Student: The target is an autophagy-related protein from Brachycera, with this sequence: MMNSIDCYNTFIKTKHGKRDVNANNFNSLYATSDKGYQKTDEACAIRLRFPTKIPIIVDRYAREYELPYLNKRKFLVPQEITMAQFLLIIRNRLNISHNKALFLLVNNRTLVPMSKSITEVYEQHRSDDGFLYMTYTSQEVFG

The starting minibinder is: MKLSEKDKEKIAELILIMIEAQKKLSKILKKPGYKVIRVIYGNFDKNGNLKKIVGSLFPIKRDGKSEEELIEIAIEKMQELLKKQ

Predicted structure:
């Protein structure tokens, strides 16, 4: 679990940083535009306020044309649930027949094992902005 | 670094306060023709102990420049601020 210092330090990334050759010092610089830091600040605040929840953004696959759009794309889910349980949550929100095909892709390309916990998926696949991104589709569009 | 649970709670509270303050400041600094760039400078000793963190928001005139160019300008401004220390 990311603690408070790690949360803020996650936003300190060397883009144009200098390393001080003095053995006693490290220097790092991170610069980003308002959209970038607003997103990272949102994710950081969520993680600090709700440390047992995972912030997920779910979008419809760009070439999907059968499944409906979700009315909300941001989800805050318990960290211990599995991908299978999250898939069921999405299916219920889409209000689609149980025999309709539904797949969740992580980072718009990767199908992960449905038995993995959301914690595991977040640690392995979260965006640099602190959100975990997923897309839903009725089609088998594997990599 | 070892932090007590009380220290961890205090640090989290301070980070949340900083985030809210930066949100308000960004809103004030946002104006037409400008892009607000956040620059964070961190300094750590060889043992990983935090020595200094400085964060600032820089409103940079777009003036036909790419986002990468605006970011470089903001970094230069931060470096100048740090030299005045």
């Amino acid at each position: 679990m990311m603690n408070s210092i790690d949360c803020y330090n996650t936003f300190i990334k060397t883009k144009h940083g200098k390393r001080d050759v003095n053995a006693n010092n490290f220097n790092s610089l991170y610069a980003t535009s308002d959209k970038g830091y607003q997103k990272t600040d949102e994710a950081c605040a969520i993680r600090l306020r709700f440390p047992t929840k995972i912030p997920i953004i779910v979008d419809r696959y760009a070439r999907e044309y059968e499944l409906p759009y979700l009315n909300k794309r941001k989800f805050l889910v318990p960290q211990e649930i599995t991908m299978a349980q999250f898939l069921l949550i999405i299916r219920n929100r889409l209000n689609i027949s149980h025999n309709k095909a539904l797949f969740l892709l992580v980072n718009n390309r990767t199908l992960v094992p449905m038995s993995k916990s959301i914690t595991e998926v977040y640690e392995q696949h979260r965006s640099d902005d602190g959100f975990l991104y997923m897309t839903y589709t009725s089609q088998e569009v594997f990599g | 670094m070892k932090l007590s649970e009380k220290d961890k709670e205090k640090i989290a509270e301070l980070i949340l306060i900083m985030i809210e303050a930066q949100k308000k400041l960004s809103k004030i600094l946002k104006k037409p023709g400008y892009k607000v760039i956040r620059v964070i400078y961190g300094n750590f000793d060889k043992n990983g102990n935090l020595k200094k963190i400085v964060g600032s928001l820089f409103p940079i005139k777009r003036d036909g420049k790419s986002e990468e160019e605006l970011i470089e300008i903001a970094i230069e401004k931060m470096q100048e601020l740090l030299k005045k220390q």

All structures and binding outcomes discussed here are computed rather than measured.

What does the first step, A12G in the binder, do?

Tutor: Predicted affinity decreases. Ala12, in the binder's first helix, only grazes the target's Ser4 and Leu48, and with glycine the binder cannot be placed reliably. Such light contacts explain little, though glycine may make the helix less stable. The starting design remains the template.

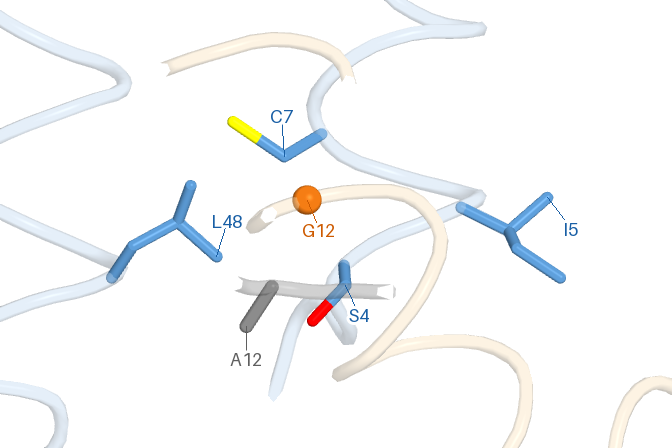
A12G overlaid on the earlier pose near target Ser4 and Leu48, with the old side chain gray, the new one orange and target residues blue. The close-ups each come from a single predicted structure, whose polar contacts are dashed; the discussion ignores those that don't recur across predictions.

Student: What about N43T?

Tutor: The modelled interaction gets weaker, so the template stays. Asn43, on the binder's first strand, hydrogen-bonds to the target's Asn27. Threonine is also polar, but shorter and branched, so it may not reach that partner. The variant's position on the target is uncertain.

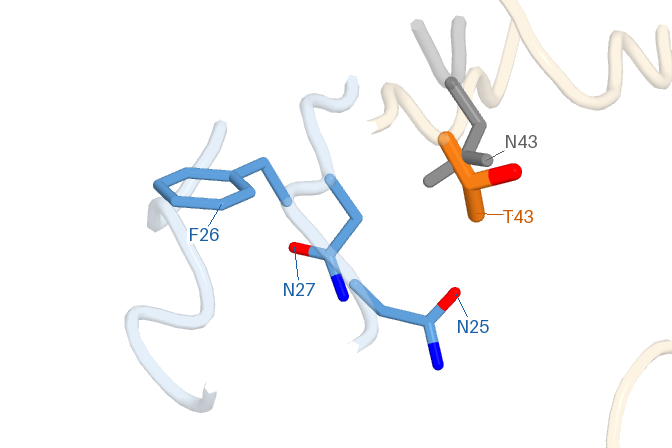
N43T with target Asn25, Phe26 and Asn27.

Student: And G42M, next door?

Tutor: This design is predicted to bind more tightly and becomes the template. Methionine keeps glycine's backbone hydrogen bond to the target's Ser28, but the binder shifts. Its Ile15 trades target Tyr8 and Leu48 for Phe11, its Leu3 moves from target Ile5 to Tyr8, and its Met1 meets target Phe26. The gain may come from this rearranged hydrophobic packing, and methionine may also steady the strand better than glycine.

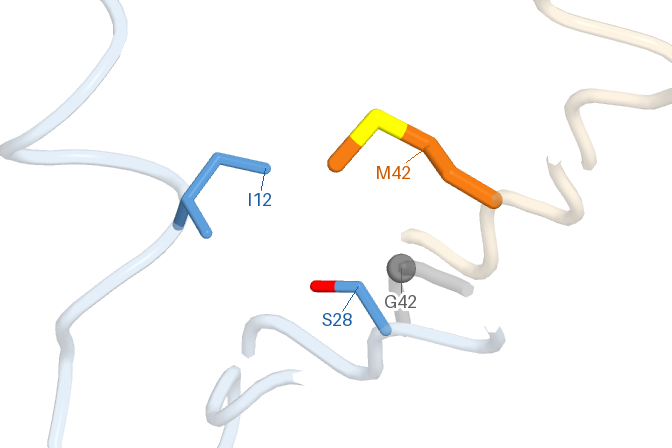
G42M with target Ile12 and Ser28.

Student: How does I75V compare?

Tutor: Predicted affinity is about the same. Ile75, in the binder's second helix, rests against the target's Ala31, while the smaller valine touches target His16. Binder Val36 also loses its backbone bonding to target Asp34. Either branched hydrophobic residue seems acceptable, and the template keeps isoleucine.

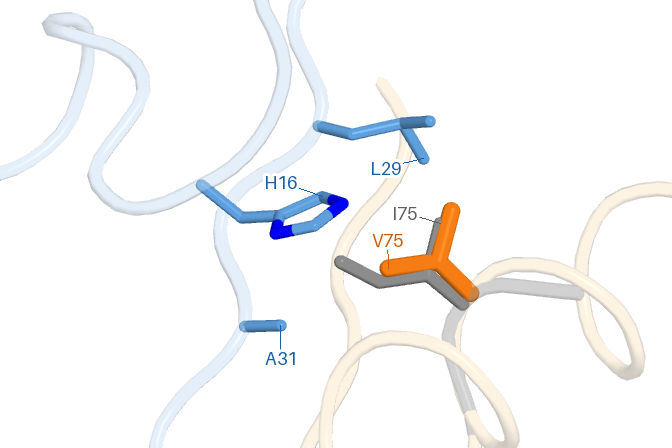
I75V with target His16, Leu29 and Ala31.

Student: What happens with R38N?

Tutor: It is far inferior by the score and is dropped. Arg38, on the binder's first strand, pairs through its backbone with the target's Thr32, lies against that residue and forms a salt bridge with target Asp41. With asparagine, no dependable binding arrangement emerges. A short, neutral side chain presumably cannot replace arginine's reach and charge.

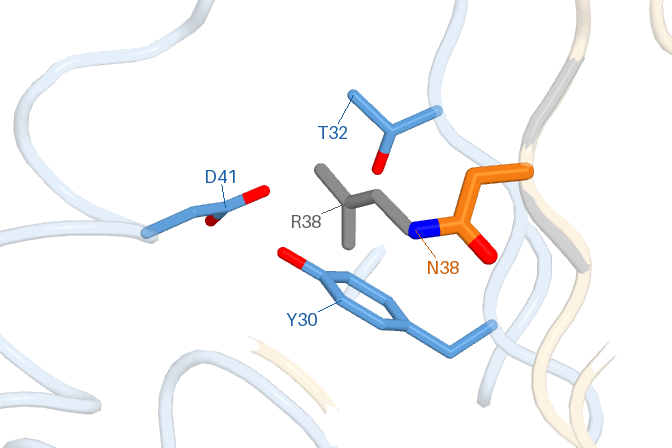
R38N overlaid on the earlier pose, with target Tyr30, Thr32 and Asp41.

Student: Suppose A12G is made again, now with Met42 in the binder?

Tutor: Predicted affinity increases greatly, and this becomes the template. In the shifted pose, binder Ala12 presses against the target's Ala45, Leu48 and Arg49, whereas glycine only brushes them. Binder Glu13 gains a salt bridge to target Arg49, and binder Arg38 gains a hydrogen bond to target Gln38 while losing its packing on Thr32. Removing the methyl group probably lets the helices settle together. A mutation's effect can thus reverse when its surroundings change.

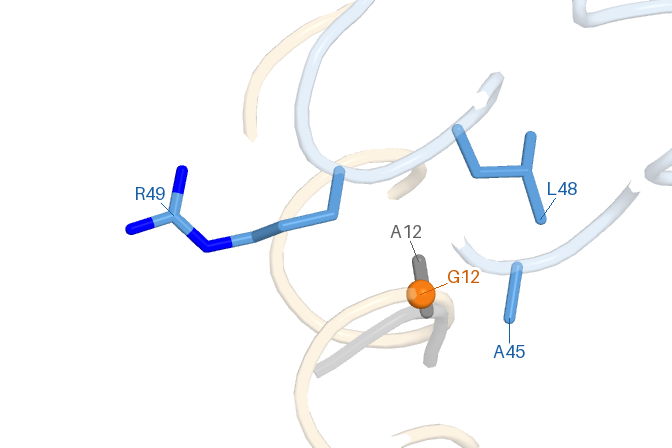
A12G with target Ala45, Leu48 and Arg49.

Student: What do K35S and I53L do together?

Tutor: The modelled interaction gets stronger, and both mutations enter the template. Binder Lys35, on the first strand, has a salt bridge to the target's Asp34 but also sits near the target's own Lys35. Serine gives up both the attraction and the repulsion, just skimming Asp34. Position 53, on the binder's second strand, has no lasting target contact as isoleucine or leucine.

Elsewhere, binder Ile11 picks up target Leu48 and binder Arg38 regains its packing on target Thr32, though binder Arg62 now approaches target Lys35. Charge relief or subtle repacking might help, but neither mutation can be credited alone.

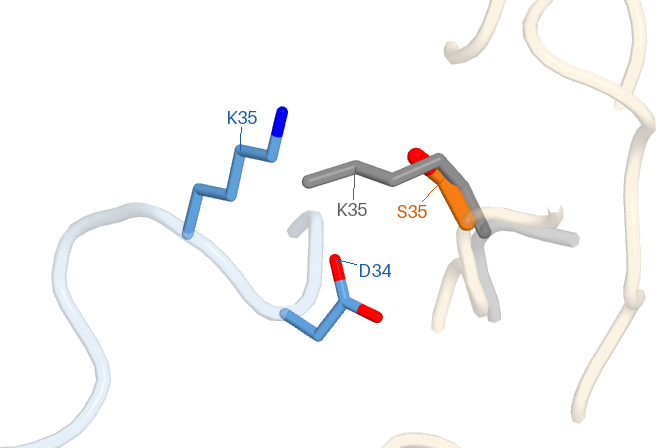
K35S with target Asp34 and Lys35.

Student: How does G12K fare?

Tutor: It is predicted to bind far more weakly, so Gly12 stays. Glycine lies close to the target's Ala45, Leu48 and Arg49, and with lysine there is no trustworthy pose. Since even alanine seems too large in this arrangement, a long side chain probably crowds the interface, and its positive charge could repel Arg49.

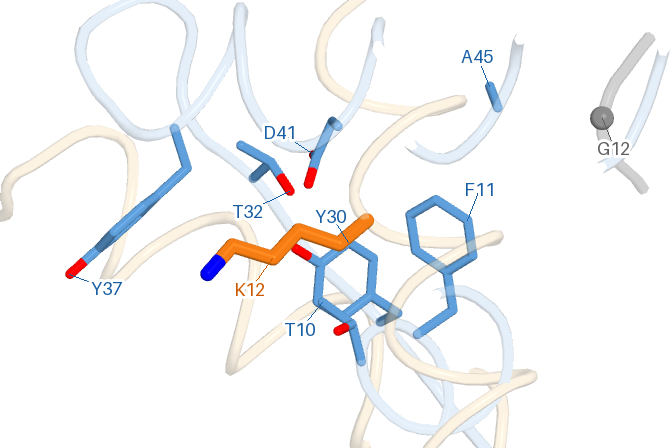
G12K overlaid on the earlier pose, with target residues including Phe11, Asp41 and Ala45.

Student: What about F44L?

Tutor: The two are about level by the score. Phe44, on the binder's first strand, nestles against the target's Tyr8, Ile12 and Phe26. Leucine keeps the packing and backbone bond with Phe26 but loses the others, while binder Glu9 gains contact with target Arg49. The aromatic ring appears dispensable, though the template retains it.

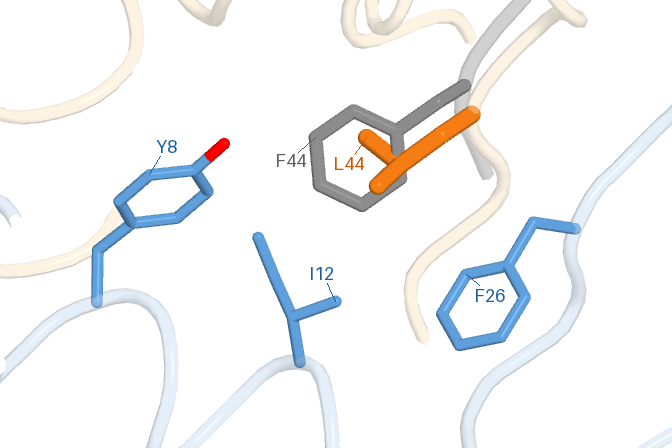
F44L with target Tyr8, Ile12 and Phe26.

Student: And F44L combined with M78R?

Tutor: Predicted affinity hardly moves, and neither mutation is kept. Binder Leu44 now touches target Ile12 as well as Phe26, still missing Tyr8. In the binder's second helix, Arg78 leans on target Leu29 as methionine does, plausibly using the nonpolar stem of its side chain. Binder Asn43 loses its hydrogen bond to the backbone of target Phe26, with no evident net cost.

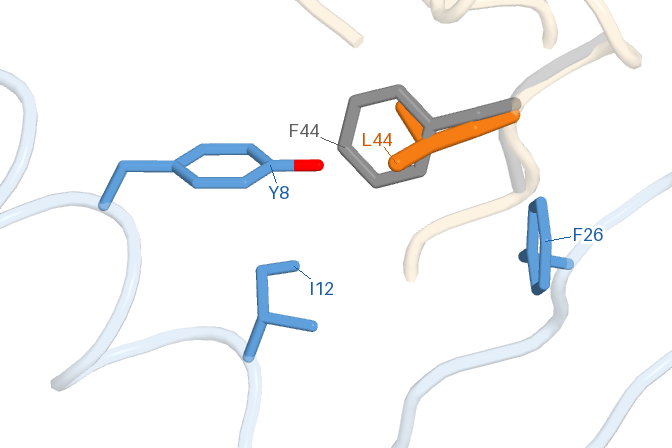
F44L, from the paired mutation, with target Tyr8, Ile12 and Phe26.

Student: What does L82H do?

Tutor: The modelled interaction is essentially unchanged. Leu82, near the end of the binder's second helix, scarcely reaches target Leu29, and histidine makes no consistent contact. Binder Met1 gains packing on target Ile12 and Phe26. Position 82 looks peripheral, and the template stays.

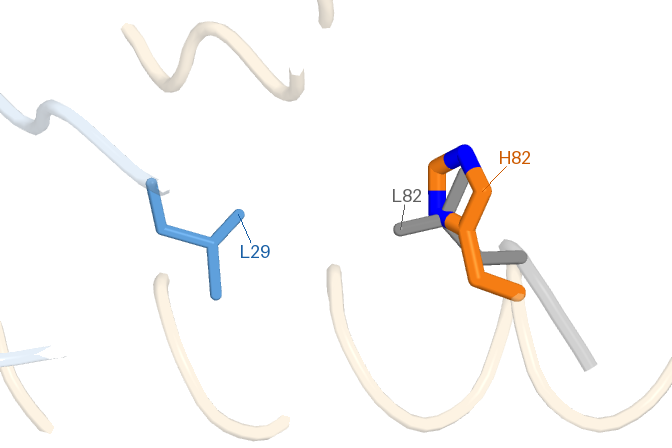
L82H with target Leu29.

Student: How about R38M with I75T?

Tutor: The pair is inferior by the score and is set aside. Binder Met38 preserves the backbone bond and packing with target Thr32, but loses the salt bridge to Asp41 and the hydrogen bond to Gln38. Binder Thr75 touches target Leu29 in place of His16 and Ala31. Losing arginine's charged tip is a likely cause, consistent with R38N, although the polar threonine may contribute.

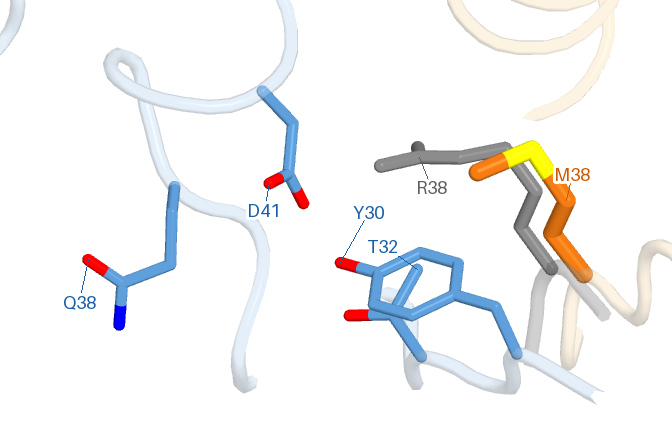
R38M with target Tyr30, Thr32, Gln38 and Asp41.

Student: What is the result of E67L?

Tutor: Predicted affinity decreases sharply, so the template is unchanged. Glu67, in the binder's second helix, rests on the target's Ser33 and hydrogen-bonds to it. The leucine variant has no well-defined placement. Leucine's side chain cannot accept that bond, which suggests this spot needs a polar partner.

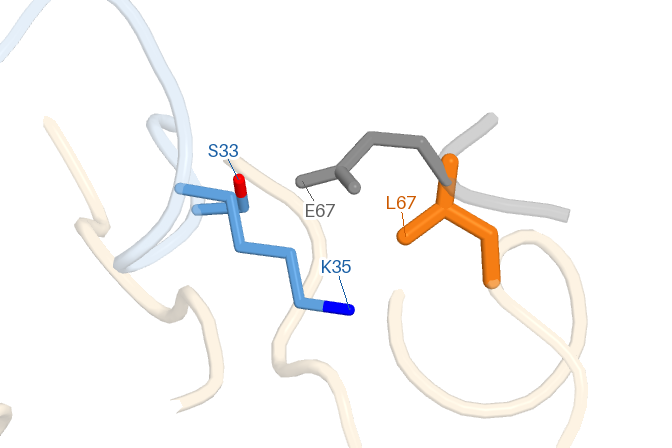
E67L overlaid on the earlier pose, with target Ser33 and Lys35.

Student: What about K8M together with Y41T?

Tutor: This design is predicted to bind about as tightly as the template, which stays. Lys8, in the binder's first helix, hydrogen-bonds to target Ser4 and touches Leu48. Methionine loses the bond but packs against Ser4, Tyr8 and Leu48. On the binder's first strand, threonine keeps Tyr41's contact with target Leu29 but not Asn27. Gains and losses may cancel, or both mutations may matter little.

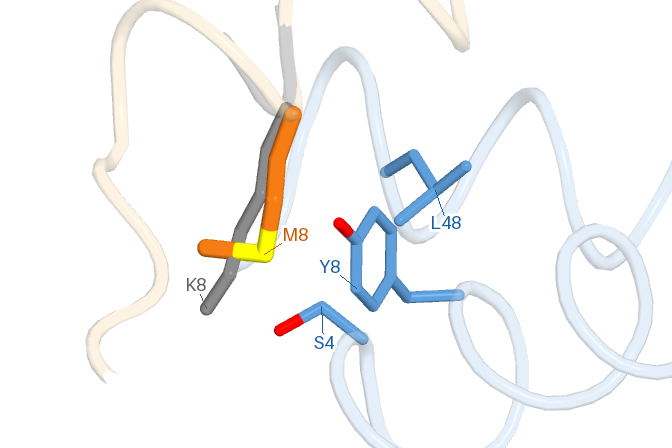
K8M with target Ser4, Tyr8 and Leu48.

Student: And D45S?

Tutor: The modelled interaction gets much weaker, and the mutation is dropped. Asp45, in the loop after the binder's first strand, has only glancing contact with the target's Asn24 and Asn25, yet with serine the pose becomes unreliable. The contacts don't explain this. Aspartate often stabilizes turns, so it may hold the binder's loop in shape.

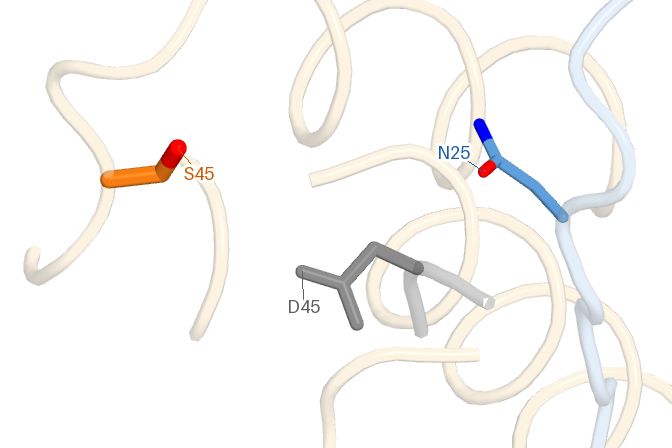
D45S overlaid on the earlier pose, with target Asn25.

Student: What do R38T and Q79L do as a pair?

Tutor: They are predicted to bind much more weakly, and neither is carried forward. Binder Thr38 loses arginine's links to target Thr32, Gln38 and Asp41 and only grazes Phe26, implying a displaced binder. In the second helix, Leu79 loses the contact that glutamine makes with target Leu29. Binder Ile19 and Gln22 also let go of target Glu42 and Gln38, respectively. This fits a need for arginine at 38, but Q79L could share the blame.

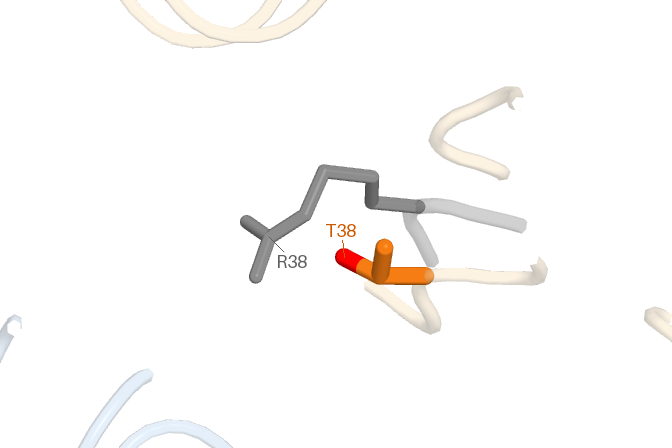
R38T with the old binder overlaid on the new pose, where no target residue is close enough to be drawn.

Student: How does K51I fare?

Tutor: Predicted affinity stays roughly where it is, and so does the template. Position 51, on the binder's second strand, only skims the target's Asn25 as either lysine or isoleucine. Its charge seems to matter little at this edge.

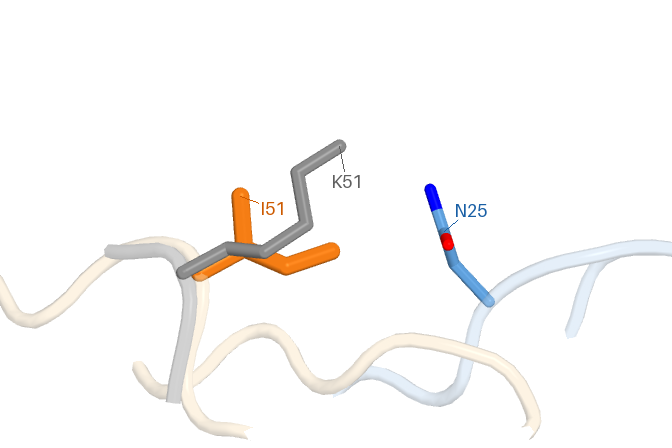
K51I with target Asn25.

Student: What happens with M42R?

Tutor: The variant is far inferior by the score, so methionine stays. In the template, binder Met42 tucks against the target's Phe11 and Ile12 while its backbone bonds to Ser28. With arginine, no convincing pose is found. Burying a charge among those hydrophobic residues is probably costly, whereas methionine suits them and glycine would leave the space unfilled.

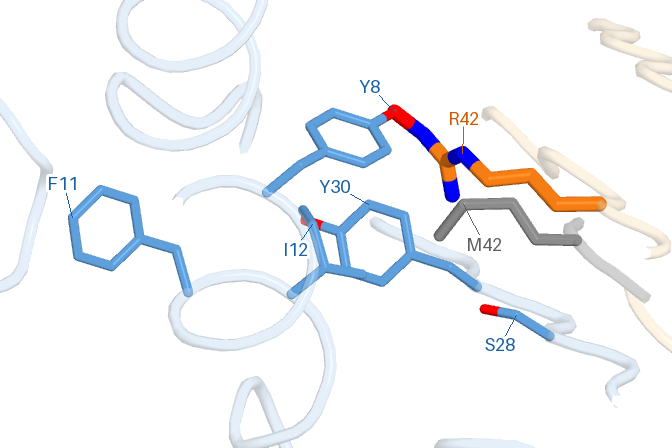
M42R overlaid on the earlier pose, with target residues including Phe11, Ile12 and Ser28.

Student: Which design is best overall?

Tutor: The one carrying G42M, A12G, K35S and I53L. It has a confidently modelled interface and is predicted to bind far more tightly than the starting design.

Its sequence is: MKLSEKDKEKIGELILIMIEAQKKLSKILKKPGYSVIRVIYMNFDKNGNLKKLVGSLFPIKRDGKSEEELIEIAIEKMQELLKKQ

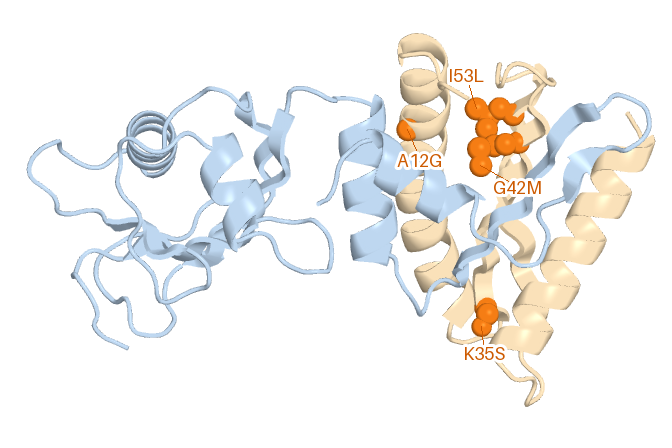
The final complex, with the target pale blue, the binder pale orange and the side chains that differ from the start as orange spheres.

Student: What does this target want from a binder?

Tutor: The predictions favor a strand, binder residues 36 to 44, whose backbone pairs with the target from Phe26 to Asp34. Along it, they favor arginine at 38 for target Asp41 and Gln38, methionine at 42 for target Phe11 and Ile12, and a hydrophobic residue at 44, either phenylalanine or leucine, for target Phe26.

The binder's first helix lays hydrophobic Ile11, Ile15 and Leu16 against the target's Ala45 to Arg49 stretch, with glycine favored at 12 once Met42 is present. The preferred polar residues in the binder are Glu67 facing target Ser33, Asp45 in the loop, and Asn43, though that was compared only in the starting design. Binder Ser35 and Leu53 are supported only as a pair, while positions 51 and 82 look tolerant.

The predictions argue against bulk at 12, a positive charge at 42, a short or neutral residue at 38, and a hydrophobic replacement at 67. They also call for care with loop residues such as Asp45, which can matter despite very little contact with the target.